Q: The target is protein RnfH from Cereibacter sphaeroides: MIVGVAYAKPTVQVWKHVDVPEGTSAREAIERSGLLAQFPEIDLEVNKVGIFGAICPLDRTLAEGDRVEIYRPIHPEAELLEKKR

The starting minibinder is: MSARERAERLRLKLERAMERFLREAAKYPGEKAGLYYSIGELMLFRVEEIPELNLSDEQELRAYERALANFDAFMRDFRREFQ

Structure prediction before any mutation:
Amino acid sequence: MIVGVAYAKPTVQVWKHVDVPEGTSAREAIERSGLLAQFPEIDLEVNKVGIFGAICPLDRTLAEGDRVEIYRPIHPEAELLEKKR
Amino acid sequence: MSARERAERLRLKLERAMERFLREAAKYPGEKAGLYYSIGELMLFRVEEIPELNLSDEQELRAYERALANFDAFMRDFRREFQ
Repeated sequence: MIVGVAYAKPTVQVWKHVDVPEGTSAREAIERSGLLAQFPEIDLEVNKVGIFGAICPLDRTLAEGDRVEIYRPIHPEAELLEKKR
Repeated sequence: MSARERAERLRLKLERAMERFLREAAKYPGEKAGLYYSIGELMLFRVEEIPELNLSDEQELRAYERALANFDAFMRDFRREFQ
């Protein structure tokens, strides 16, 4: 089945499509996407994830066409530094 | 009105509404507001990428309709939290 995995920052936005077995979890799809290697700042113990705006646990079983979204942890200092660029 | 015309009208409405939300959310401090901001970034990103997926007109319209429904639910939660 095909699912999506997406991550966005103010200057960088990525959406990957991955072919995964039925019963694949959100965590597994993220791991297969290569986004963890591409964005080393992602820590699944810190970053919330969701499906189309609805936060879900990492062990959530995905359905065909789901898009797992990795939300960034925002705090004032990090946001200000990104906006200064 | 054709599916193509309905999709274009809805896309513009969504992009404008989502951009307005991001400007509003940026005014709130704290990690909770930051989470809503990050979710909104990805909703807008999804809407901006739909035209590049080479979908049929009907598939594209459905994608915008789903995005609108999700954004409406998201905005209700945001307003309840930060009204």

All structures and binding outcomes here are computed, not measured.

In the first trial, should I expect the binder mutations E31P and Y37Q to leave binding intact, or change it?

A: Leave it intact, by prediction. In the starting binder, E31 has no steady contact and Y37 rests against target I74. The variant has no reliable pose, so contacts cannot explain the tie. The start remains the reference, the best design so far.

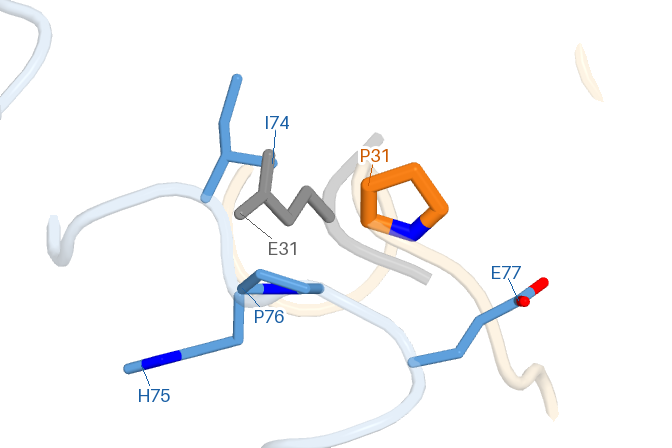
E31P near target I74, H75, P76 and E77, with the old side chain gray, the new one orange and target residues blue. Throughout, dashed lines are the polar contacts of just the one model drawn; the discussion ignores those that don't recur across predictions.

Q: Compare the E31P, Y37Q, L42H variant with the reference: which binds more tightly?

A: The variant is predicted to, and becomes the reference. Only L42H separates it from the previous trial. In the binder's second helix, L42 lies against target A6, Y7, A8, E69 and Y71. Histidine keeps those neighbours and hydrogen-bonds to the backbone of target A8 and I70, probably satisfying polar strand atoms that leucine's side chain cannot. Binder P31 now meets target I74, Q37 grazes target R72, and E49 gains a salt bridge to target R67.

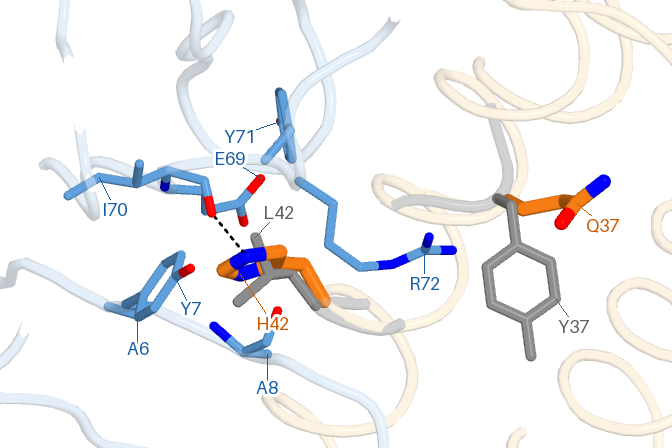
L42H and Y37Q with target A8, I70, Y71 and R72.

Q: How is the thermodynamic favourability of binding affected by H42M with E49W?

A: It goes down sharply in the prediction. Methionine cannot reproduce histidine's hydrogen bonds, and tryptophan lacks the charge that pairs with target R67. Either loss could matter, but no dependable pose emerges.

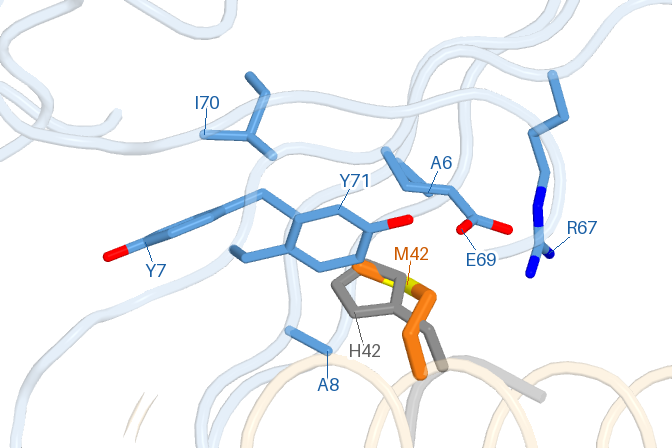
H42M among target A6, Y7, A8, E69 and I70.

Q: Estimate whether combining P31E, H42N and E49T improves, impairs or maintains binding.

A: Likely maintains, so the reference stays. In the model, binder N42 touches only target E69 and Y71, losing histidine's backbone bonds. However, binder E31 and N70 gain hydrogen bonds to the backbone of target H75 and F52 respectively, while T49 hydrogen-bonds to target R67. Gains may offset losses.

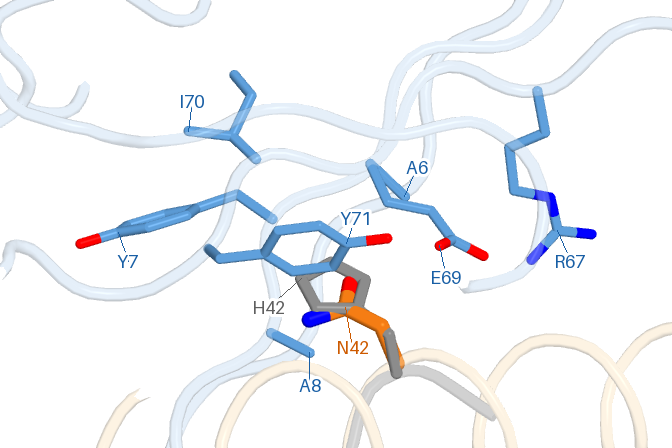
H42N near target A8, E69, I70 and Y71.

Q: True or false: with R46D and L53H, the binder no longer binds as well as the reference.

A: True, predicted binding is far weaker. Binder R46 lies against target R67 despite their like charges, and L53 skims target W15 and H17. Aspartate might seem a better partner for arginine, but without a trustworthy pose the decline goes unexplained.

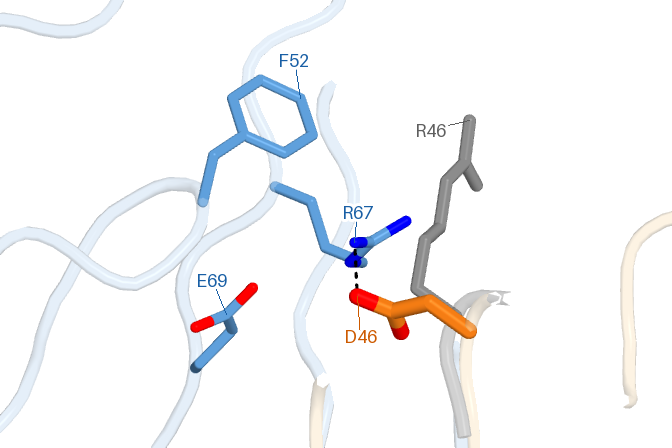
R46D beside target F52, R67 and E69.

Q: Are P31E and H42L likely to make the binder stickier?

A: No, it is expected to be far less sticky. No clear pose results, but leucine's side chain cannot hydrogen-bond to target A8 and I70, which fits the earlier benefit of histidine. Removing the proline beside target I74 may also contribute.

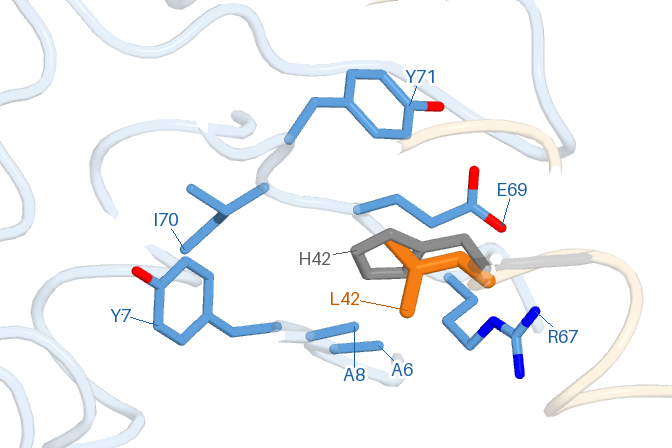
H42L with target Y7, A8, I70 and Y71.

Q: Should I expect E49T with L53V to leave binding intact, or change it?

A: Change it for the better, the prediction says, and both carry forward. Binder T49 stays against target W15 and trades the salt bridge with target R67 for a hydrogen bond. V53 settles onto that tryptophan, which leucine only brushed, and binder R46 gains a salt bridge to target E69. Short, branched side chains may fit the broad ring better, though neither mutation is tested alone.

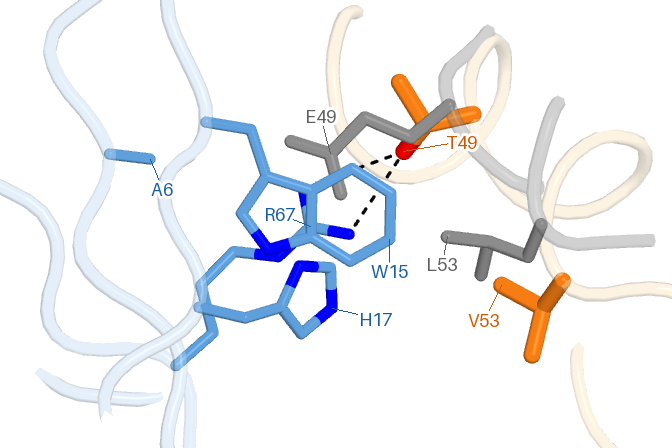
E49T and L53V near target W15, H17 and R67.

Q: Which binds more tightly, the Q37Y, H42L, T49E variant or the reference?

A: The reference, by a large predicted margin. The pose shifts, and binder Y37 reaches target I74, P76 and E79. But histidine's hydrogen bonds vanish, binder E49 has no steady partner, and E41 loses its salt bridge to target R72. The added packing apparently cannot compensate.

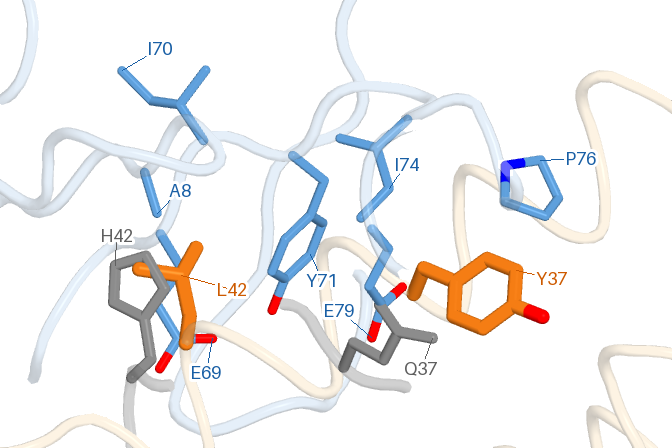
H42L and Q37Y with target A8, I70, I74, P76 and E79.

Q: How do A26K, A67V and N70A affect the favourability of binding?

A: It goes up, as computed, making this the reference. In the binder's third helix, V67 reaches target F52 where alanine had no steady contact, and A70 sits against the ring that asparagine only grazed. Nonpolar side chains plausibly suit this aromatic loop residue. Binder K26, in the first helix, makes no lasting contact, like the alanine before it. The individual contributions are not separated.

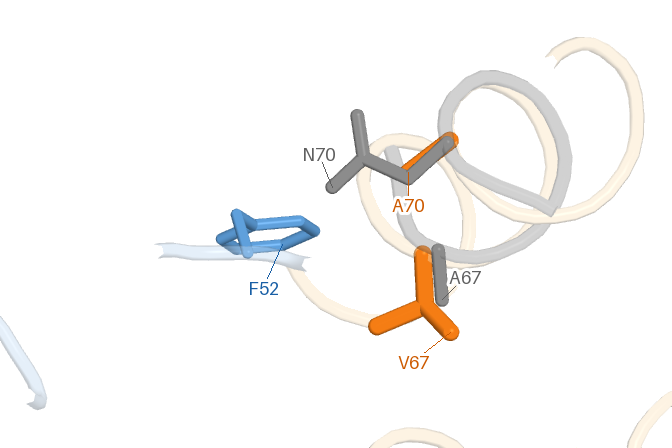
N70A and A67V beside target F52.

Q: Would you estimate that E41Q, H42L and V67I together improve, impair or maintain binding?

A: They likely impair it, with a large predicted loss. Binder Q41 gains a hydrogen bond to the backbone of target K9 but gives up the salt bridge to target R72. L42 lacks histidine's hydrogen bonds, and binder R46 loses its pairing with target E69. I67 still contacts target F52, so the polar losses seem the likelier cause.

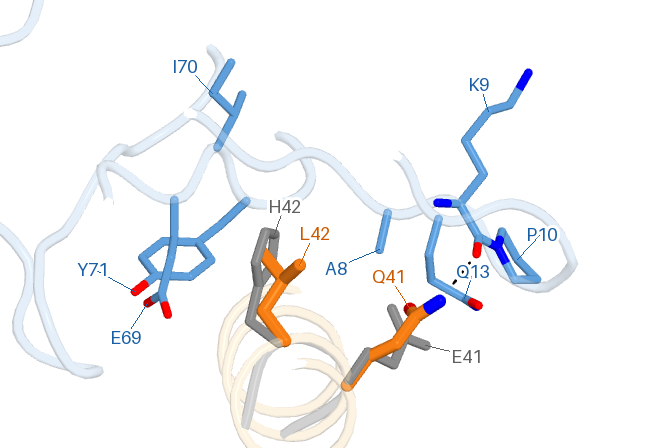
H42L and E41Q with target A8, K9, P10 and I70.

Q: True or false: with Q37L, E41Q and V67A, binding falls short of the reference.

A: True, it is predicted to bind less well. Binder L37 has no steady contact, Q41 keeps target P10 but loses the bridge to target R72, and A67 scarcely reaches target F52. H42 is retained, which suggests that these other contacts matter too.

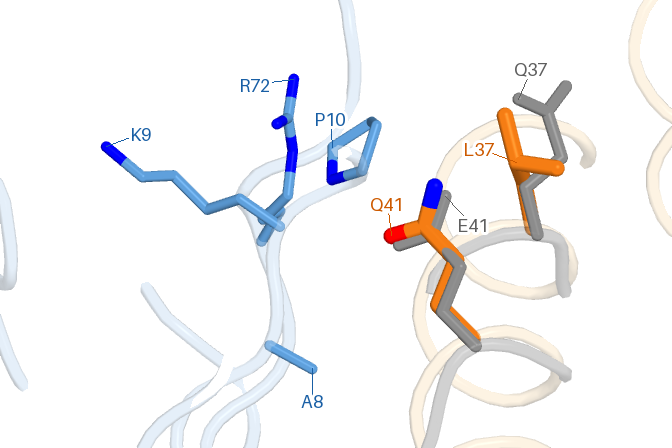
E41Q and Q37L near target K9, P10 and R72.

Q: Is H42Y with R46I likely to make the binder stickier?

A: No, much less sticky by prediction. Tyrosine may be too bulky for histidine's site, and isoleucine cannot form a salt bridge with target E69. Both ideas are tentative because the pose is uncertain.

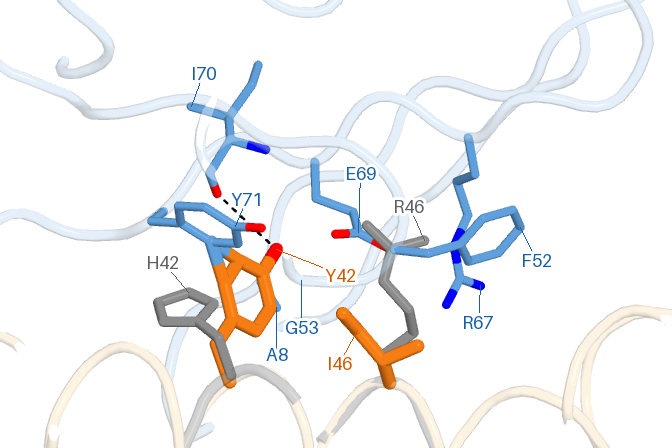
H42Y and R46I near target A8, F52, R67 and E69, with the old binder laid onto the new pose.

Q: Should I expect H42L, R66M and V67L to preserve binding, or change it?

A: Change it, much for the worse, according to the prediction. Histidine's hydrogen-bonding groups go, and binder R66 and V67, both against target F52, are replaced. No convincing pose is available to tell these effects apart.

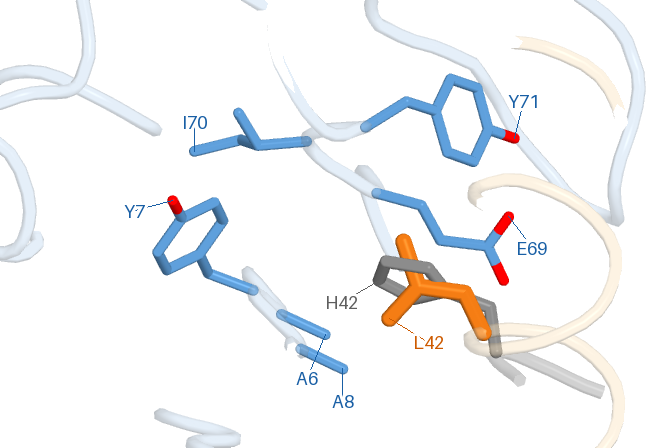
H42L among target A6, A8, E69 and I70.

Q: Compare the E41Y, R46M variant with the reference: which binds more tightly?

A: The reference does, by a wide computed margin. Binder Y41 still touches target P10, and M46 still touches target F52 and R67, but the salt bridges to target R72 and E69 disappear. Binder A70 also leaves target F52. Packing alone seems a poor substitute for those charge pairs.

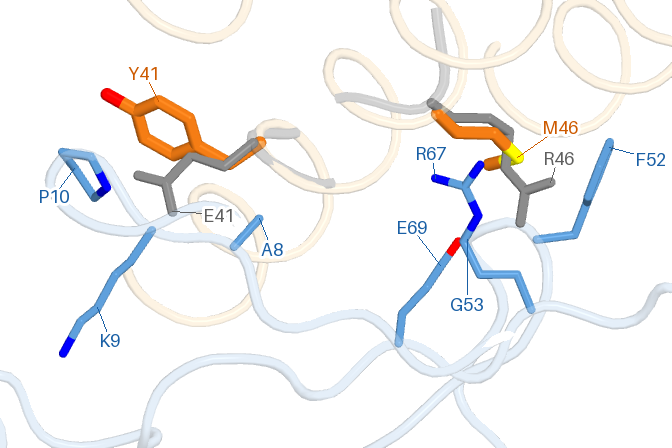
R46M and E41Y with target P10, F52, R67 and E69.

Q: Which design is best overall?

A: The one carrying A26K, E31P, Y37Q, L42H, E49T, L53V, A67V and N70A. It has a confidently modelled interface and is predicted to bind far better than the start.

Its sequence is: MSARERAERLRLKLERAMERFLREAKKYPGPKAGLYQSIGEHMLFRVETIPEVNLSDEQELRAYERVLAAFDAFMRDFRREFQ

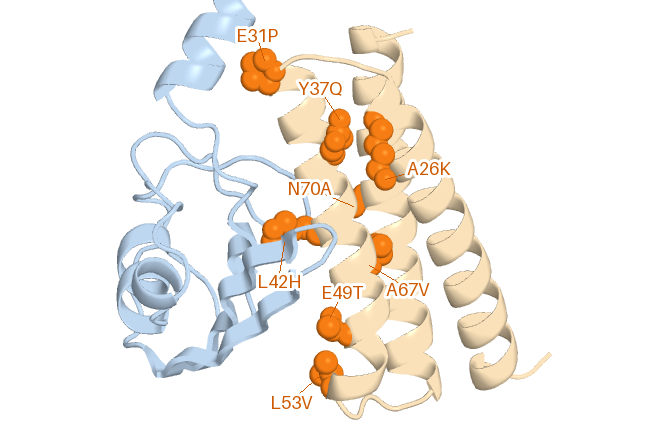
The final complex, with the target pale blue, the binder pale orange and side chains that differ from the start as orange spheres.

Q: What does this target want from a binder?

A: The predictions favour histidine at binder position 42, hydrogen-bonded to the backbone of target A8 and I70, flanked by an acidic E41 for target R72 and a basic R46 for target E69. They also favour compact T49 and V53 against target W15, and small nonpolar V67 and A70 against target F52, though these arrive in groups. Binder L35, S38 and I39 around target Y71, and F45 against target Q13 to W15, also carry the interface but are never varied.

The predictions disfavour combinations that put leucine, methionine or tyrosine at binder position 42, or that remove or reverse the charges at 41 and 46. Asparagine at 42 is tolerated in one combination, suggesting that a modestly sized polar side chain suits that site.